The target is a bacterial DUF1788 domain-containing protein, with the sequence: MARLEDLADLYGQHIATPWQRTVAGAQRVIMVAYDKELERALRARKGEFETRTRAAGHDWHEVDLTTAFASWIAADEYRDAYFESPEDLQLKLKEEFPEYAAEKIRAVLTSNDVSEASVVAVLGAGSLYGFTYVSEVLKRVERDVRGRLVVFFPGTLEQNNYRLLDARDGWNYMAVPISIYSAGGAA

The starting binder is a nanobody, numbered sequentially along its chain: EVQLLESGGGLVQAGDSLRLSCAASGRTISDDTMGWFRQAPGKEREFVAAIDGSGDSAYYADSVKGRFTISRDNAKNTVYLQMNSLKPEDTAIYYCAALHVRLDDDTGEHKVYVYWGQGTQVTVSS

This is the structural model for those sequences.
Amino acid sequence: MARLEDLADLYGQHIATPWQRTVAGAQRVIMVAYDKELERALRARKGEFETRTRAAGHDWHEVDLTTAFASWIAADEYRDAYFESPEDLQLKLKEEFPEYAAEKIRAVLTSNDVSEASVVAVLGAGSLYGFTYVSEVLKRVERDVRGRLVVFFPGTLEQNNYRLLDARDGWNYMAVPISIYSAGGAA
Amino acid sequence: EVQLLESGGGLVQAGDSLRLSCAASGRTISDDTMGWFRQAPGKEREFVAAIDGSGDSAYYADSVKGRFTISRDNAKNTVYLQMNSLKPEDTAIYYCAALHVRLDDDTGEHKVYVYWGQGTQVTVSS
Repeated sequence: MARLEDLADLYGQHIATPWQRTVAGAQRVIMVAYDKELERALRARKGEFETRTRAAGHDWHEVDLTTAFASWIAADEYRDAYFESPEDLQLKLKEEFPEYAAEKIRAVLTSNDVSEASVVAVLGAGSLYGFTYVSEVLKRVERDVRGRLVVFFPGTLEQNNYRLLDARDGWNYMAVPISIYSAGGAA
Repeated sequence: EVQLLESGGGLVQAGDSLRLSCAASGRTISDDTMGWFRQAPGKEREFVAAIDGSGDSAYYADSVKGRFTISRDNAKNTVYLQMNSLKPEDTAIYYCAALHVRLDDDTGEHKVYVYWGQGTQVTVSS
């Protein structure tokens, strides 16, 4: 409870700072990191982030990746064949699935409702665990971010190294980190 | 070791119902896509039904749509196939399968694992 409010306050302080026009693509991406155990509570209280975003003069849009893998596989005409030929699915997971997830984000980023003053929030990033890296999906869309992209990330950020649900996700991705964690509270 | 154990097969009359179960041991299947397949004598194994890890998305072969329902109980680590309005053409060995996707942290390479049960016989007499 208090940790999520603190996280929303840190986010609000960041988003309220005037936006610079010459920020690199990845620097328009904001990674809000939190303990994976808080996922349910964060989803219930995401409005606290929306409220602070709107108070700073920016509109709020959402994209939810929770069902991205299920939707992707369900549309595949060969989906039942992967049980007999799993190597065919392995070939698609490296490039096709991260591009599919990226396209779900890109569709919102490029819509007429989203501007240079908009925030697009990504929910359900934890559902990418085991299927792709969040950082791989973000690299594919960062050039499409006109305002800001906020990613709710159930994991940790250490020296630009991302761990989704305690597993490595990516190296040297230069997004703006927002976290209240410091070594599991030992600091 | 991962094991899938099917049960609930048997001999029934046309029009009857059966419920198959697939109990998993050795790992939790809650993240896996679970499927049922069947193999009739002299035929290749064919897809019957599958359900995603959440249980929200299920899909079926055309030959069983409306008659069969796949479901899962992740707390029991078990998947089910409810088979209604059985026909002689449904006679087969029914296999449970688990499709597990893993991204290797060290190599960045995907691994897709498939685990198969030993099967349970369903015989539908006319």

All structures and binding outcomes here are computed predictions, and none has been measured in an experiment.

## Design 1: G108R

For G108R, the prediction is much weaker binding than the baseline, which is at first the starting nanobody. G108 lies in the binder's CDR3 and only grazes target Y133. With arginine there, the model finds no reliable placement for the binder, so there are no new contacts to compare. A long, charged side chain may be hard to accommodate where glycine has none. The substitution is dropped.

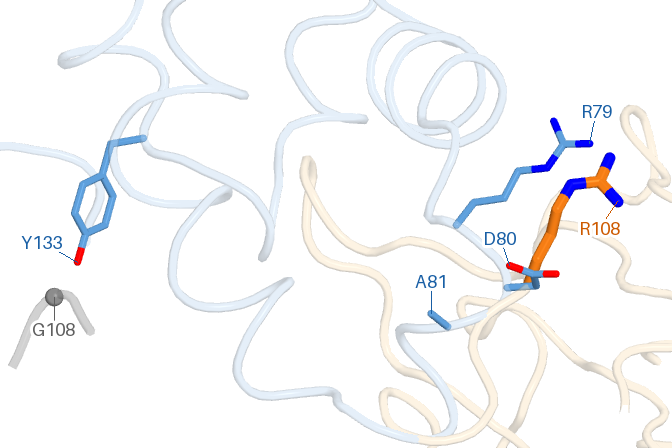
G108R is overlaid on the baseline pose near target R79, D80, A81 and Y133, with the old side chain gray, the new one orange and target residues blue. Only one of the repeated predictions is pictured each time, with dashes for its possible hydrogen bonds; only those that persist from model to model count as bonds in the text.

## Design 2: T33F + Y113N

If the binder is given T33F + Y113N, it is predicted to bind the target less well. In CDR1, threonine 33 just brushes target F83, whereas phenylalanine rests against both F83 and R79. Binder Y59 also gains target A74, and binder L99 gains target L89. CDR3 position 113 makes no lasting contact as either residue.

The added contacts do not explain the decline. The new ring may fit awkwardly, or Y113 may help support its own loop. Neither substitution is kept.

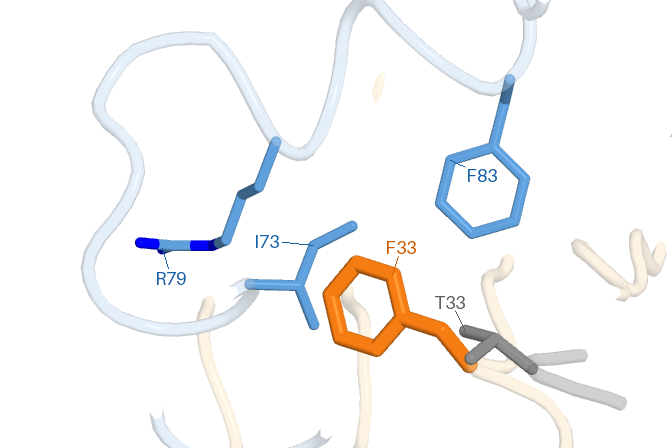
T33F is shown with target I73, R79 and F83.

## Design 3: T33L + V101I

With T33L + V101I, the binder is expected to bind more tightly. Leucine 33 turns threonine's glancing touch on target F83 into real packing. In CDR3, valine 101 already meets target L93 and F131, and isoleucine keeps these while reaching F69 and L89. Binder Y59 also picks up target A74.

Both substitutions bring more aliphatic surface to hydrophobic side chains, a plausible source of the gain, though this design cannot divide the credit. The pair enters the baseline.

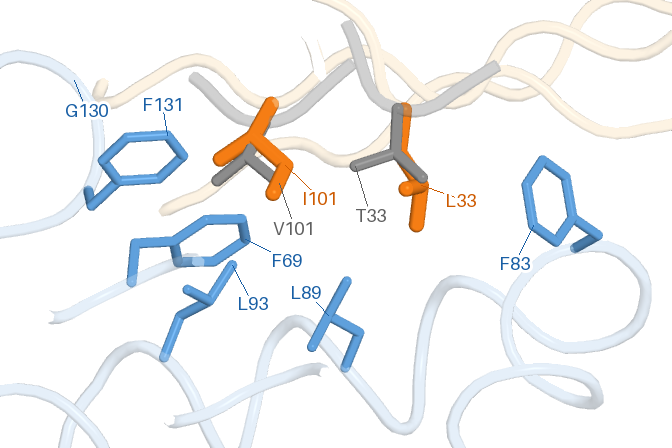
T33L and V101I are shown among target F69, F83, L89, L93 and F131.

## Design 4: S57I

Taken alone, the S57I variant is predicted to bind more tightly than the baseline. Serine 57, in CDR2, makes only marginal contact with target A70. Isoleucine lies across T67, A70 and S71, where a target loop leads into a helix, and neighboring binder D56 now meets T67 too. These small target side chains probably leave a surface that a branched hydrophobic residue covers better than serine. S57I is carried forward with T33L and V101I.

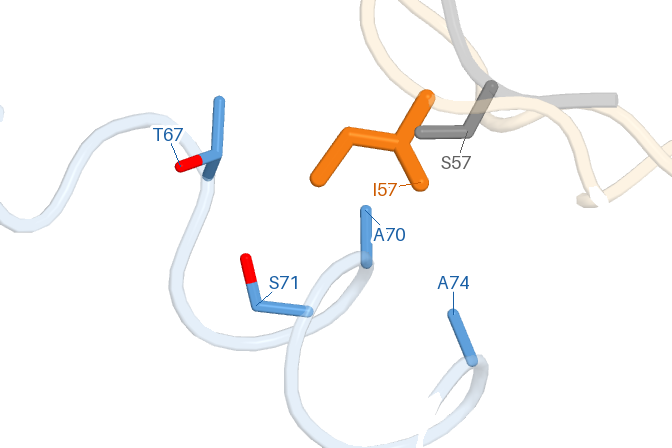
S57I is shown beside target T67, A70, S71 and A74.

## Design 5: D106Y

With D106Y, predicted binding stays put. Aspartate 106, in CDR3, forms a salt bridge with target R168, while tyrosine merely skims that arginine. The ion pair therefore seems to contribute little, as is common when water competes for both charges. The baseline retains aspartate.

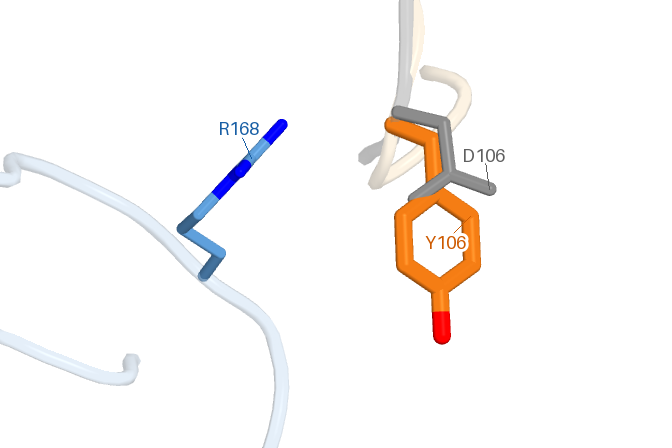
D106Y is shown next to target R168.

## Design 6: T28S

For T28S, the prediction is essentially unchanged binding. This CDR1 position has no persistent contact with the target before or after. Removing a methyl group while keeping the hydroxyl is a mild change, and here it falls outside the interface. It is not adopted.

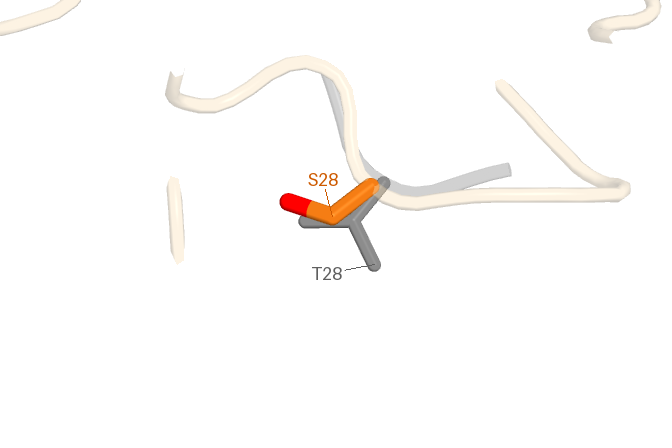
T28S is shown with no target residue close enough to be drawn.

## Design 7: L103I

If the binder is given L103I, it is predicted to bind much as before. Leucine and isoleucine at this CDR3 position both sit against the target loop at G130, T132 and Y133. Binder D56 loses its contact with target T67, and binder D104 its backbone hydrogen bond to Y133, without evident cost. The loop appears to accept either branching pattern in a hydrophobic side chain of this size. L103 stays.

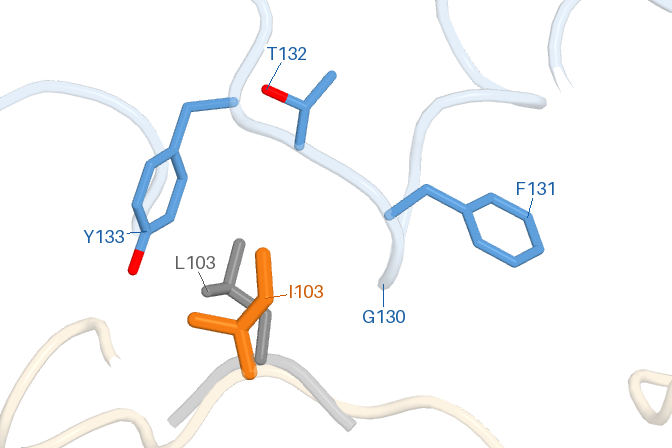
L103I is shown against target G130, F131, T132 and Y133.

## Design 8: I101V + L103I

With I101V + L103I, the binder is expected to bind about as tightly as the baseline. Valine 101 holds on to target L93 and F131 but gives up F69 and L89, while isoleucine 103 keeps leucine's partners. Binder D104 again loses its hydrogen bond to target Y133, and binder D105 leaves R168.

Since L103I is neutral by itself, the extra reach of I101 seems to matter little in this setting. That points indirectly to T33L as the larger contributor in design 3. The baseline is unchanged.

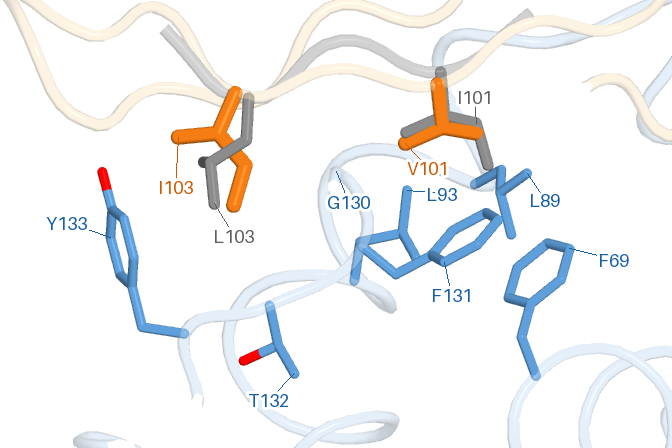
I101V and L103I are shown with target F69, L89, L93 and the G130 to Y133 loop.

## Design 9: L99W + L103Y

Taken as a whole, the L99W + L103Y variant is computed to bind far less tightly than the baseline. In the baseline's CDR3, L99 nestles against target Y82, F83 and L89, and L103 against G130, T132 and Y133. The variant yields no trustworthy bound structure. Large, rigid rings may overfill sites that accommodate leucine, but either substitution or both could be responsible. Both leucines remain.

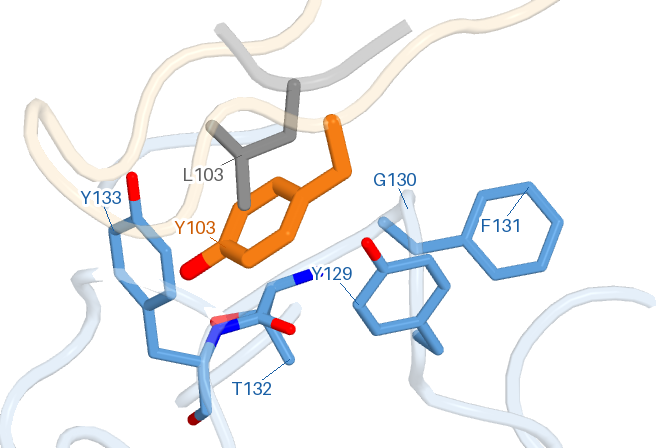
L103Y is overlaid on the baseline pose beside target residues Y129 to Y133.

## Design 10: L33I + L99R

With L33I + L99R, predicted binding falls sharply. Binder L33 and L99 share target F83 as a partner, and L99 also meets Y82 and L89. Once they are replaced, the binder cannot be positioned with confidence.

Arginine is the likelier culprit, since it brings a charge to a hydrophobic patch, and both designs that replace L99 fare badly. Neither isolates that position, however, and isoleucine's branching near the backbone could also be a poor fit at 33. The pair is discarded.

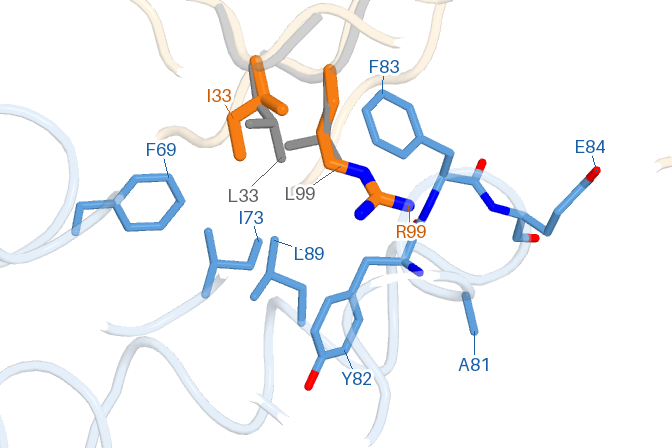
L33I and L99R are overlaid on the baseline pose near target F69, I73, Y82, F83 and L89.

## Design 11: G108A

For G108A, the prediction is binding on a par with the baseline. Alanine's methyl group rests on target Y133, which glycine only grazes, while binder D105 loses contact with R168. Glycine is thus not essential here, and the result with arginine in design 1 more likely reflects bulk or charge. G108 is retained.

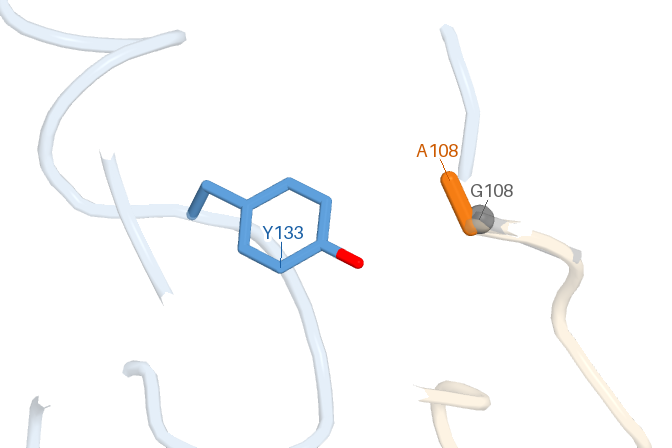
G108A is shown beside target Y133.

## Design 12: M34V

If the binder is given M34V, it is predicted to bind no differently. Methionine and valine at this CDR1 position both have only fleeting contact with target F83. In nanobodies this side chain usually points into the domain's own core, which may explain why it matters little to the target. The substitution is not kept.

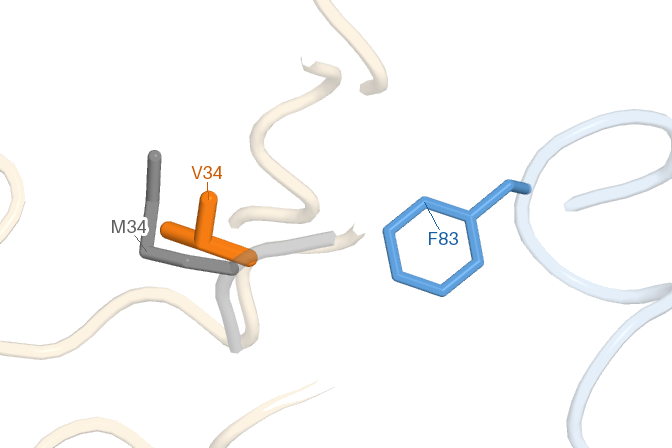
M34V is shown near target F83.

## Design 13: M34K + D104G

With M34K + D104G, the binder is expected to bind about as tightly as before. Lysine 34 remains at the fringe of target F83. In CDR3, glycine 104 preserves aspartate's hydrogen bond to target Y133, consistent with a bond made through the backbone.

Elsewhere, binder D32 gains target F131, binder H110 gains packing with Q90, and binder G108 forms a backbone hydrogen bond to Y133, while binder D105 loses R168. These shifts bring no net predicted benefit, and the baseline stands.

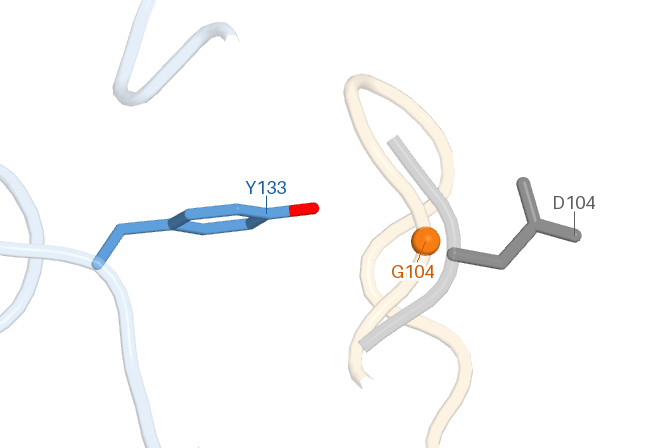
D104G is shown next to target Y133.

## Design 14: G35L + D56S

Taken together, G35L + D56S are predicted to leave the binder holding far less tightly than the baseline. Leucine 35, in CDR1, presses against target F83, which glycine hardly reaches. Serine 56, in CDR2, loses aspartate's contact with target T67. Binder L33 and A50 both lose F83, binder F47 shifts from target D80 to R79, and binder H110 gains packing and a backbone hydrogen bond with Q90.

One reading is that leucine takes up room needed by F83 and pushes it from its other partners. The D56 contact also disappears in design 7 at no apparent cost, which supports this reading without clearing D56S. Both are dropped.

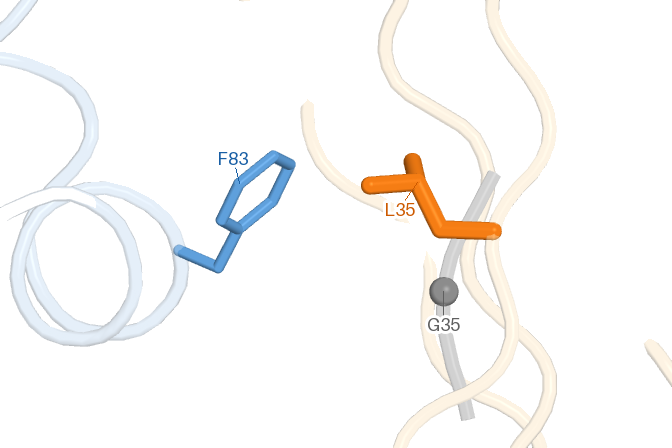
G35L is shown against target F83.

## Design 15: D105L

With D105L, predicted binding holds level. Aspartate 105, in CDR3, lies against target A167 and R168. Leucine keeps A167, trades R168 for Y129 and Y133, and adds a backbone hydrogen bond to Y133. The new hydrophobic contacts may simply offset the loss of an acid near the arginine, or this stretch may contribute little either way. D105 remains.

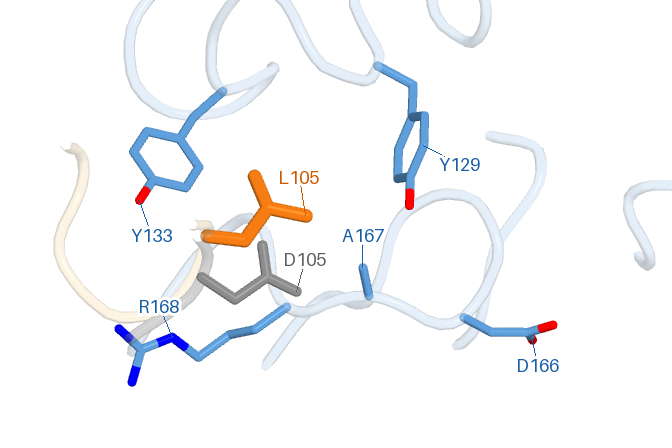
D105L is shown among target Y129, Y133, A167 and R168.

## Design 16: L33Y

For L33Y, the prediction is weaker binding than the baseline. Tyrosine keeps leucine's contact with target F83 and extends to I73, while binder D105 loses R168. That loss also occurs in neutral designs, so it is an unlikely cause. As with phenylalanine in design 2, a ring at 33 reaches further without helping, and this time the substitution is isolated. The space beside F83 probably suits a smaller, more adaptable side chain. L33 stays.

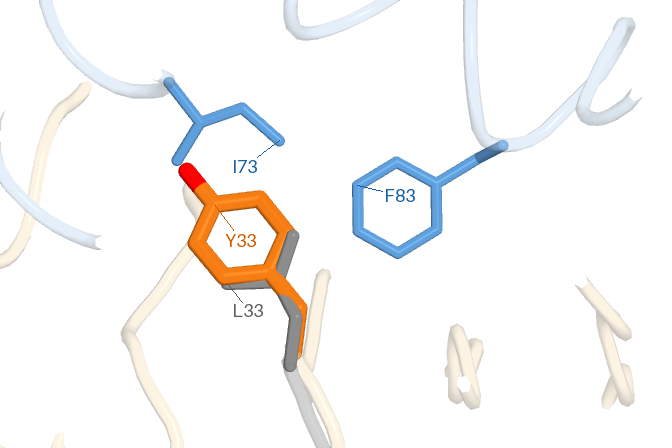
L33Y is shown with target I73 and F83.

## Design 17: A50I + L103N

If the binder is given A50I + L103N, it is predicted to bind less well. In CDR2, alanine 50 touches target F83, and isoleucine adds R79 and D80. Asparagine 103 keeps target G130 and Y133 but loses T132, while binder H110 moves against T132 and Y133. Binder D56 loses target T67, binder I57 loses S71, and binder D104 loses its hydrogen bond to Y133.

Extra bulk at 50 could displace CDR2, and a polar amide at 103 could cover the target loop less well than leucine. The two effects cannot be separated, and neither substitution is adopted.

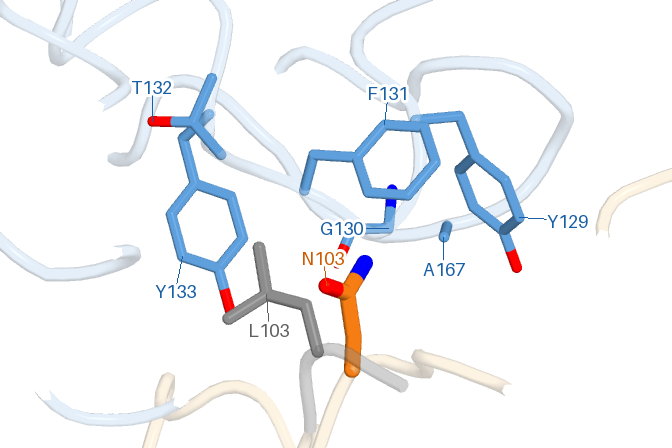
L103N is shown with target residues Y129 to Y133 and A167.

## Design 18: D106R

With D106R, the binder is expected to bind about as tightly as the baseline. The salt bridge to target R168 gives way to a faint contact between the arginines. Even reversing the charge has no clear cost, which agrees with design 5 and suggests that the side chain can turn toward solvent. D106 is retained.

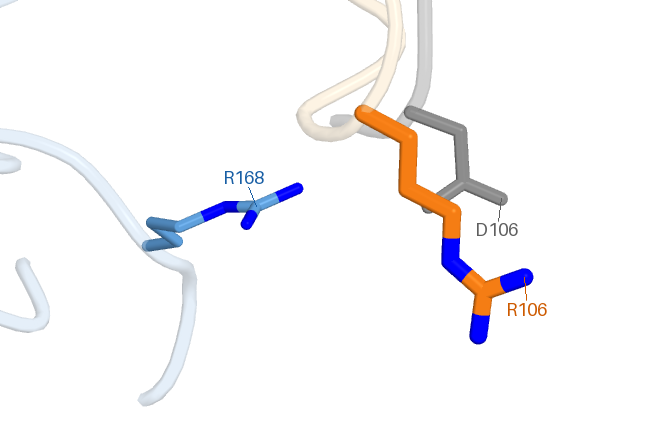
D106R is shown next to target R168.

## What the predictions favor

The best design overall is design 4, which carries T33L + S57I + V101I. It is predicted to bind far better than the starting nanobody, with moderate confidence in the modelled interface.

Its sequence is: EVQLLESGGGLVQAGDSLRLSCAASGRTISDDLMGWFRQAPGKEREFVAAIDGSGDIAYYADSVKGRFTISRDNAKNTVYLQMNSLKPEDTAIYYCAALHIRLDDDTGEHKVYVYWGQGTQVTVSS

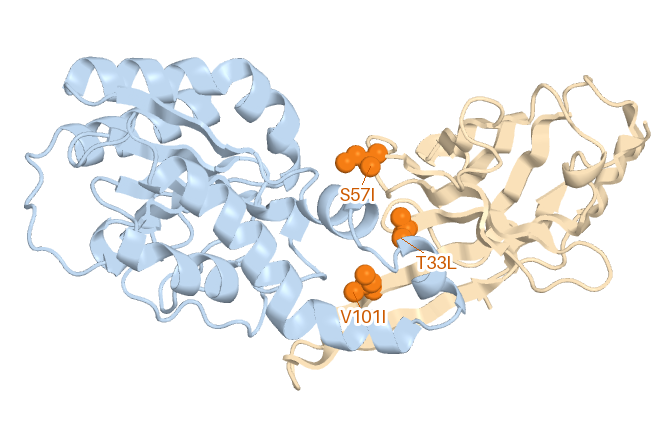
The final complex is shown with the target pale blue, the binder pale orange and the side chains that differ from the start as orange spheres.

The modelled interface centers on target F83, surrounded by binder L33, F37, A50, A97, L99, V114 and W116. Binder R45 forms a salt bridge with target E84, H110 hydrogen-bonds to the backbone of target F131, and V112 lies against target P86, L89 and Q90. Of these binder residues, only 33, 50 and 99 are varied, so the importance of the others is inferred from structure alone.

The predictions favor medium-sized aliphatic side chains: leucine at binder 33 and 99 beside target F83, isoleucine at 57 across target T67, A70 and S71, isoleucine or valine at 101 against target L93 and F131, and leucine or isoleucine at 103 along the target's G130 to Y133 loop. Glycine or alanine suits 108. Binder positions 28, 34 and 104 to 106 tolerate the substitutions tried, and the salt bridge to target R168 appears dispensable.

The predictions most clearly disfavor tyrosine at 33 and arginine at 108. With less certainty, because the evidence comes from paired substitutions, they also argue against phenylalanine at 33, added bulk at 35 or 50, tryptophan or arginine at 99, and tyrosine or asparagine at 103. This target appears to favor close hydrophobic fit, with enough room left for its F83 ring.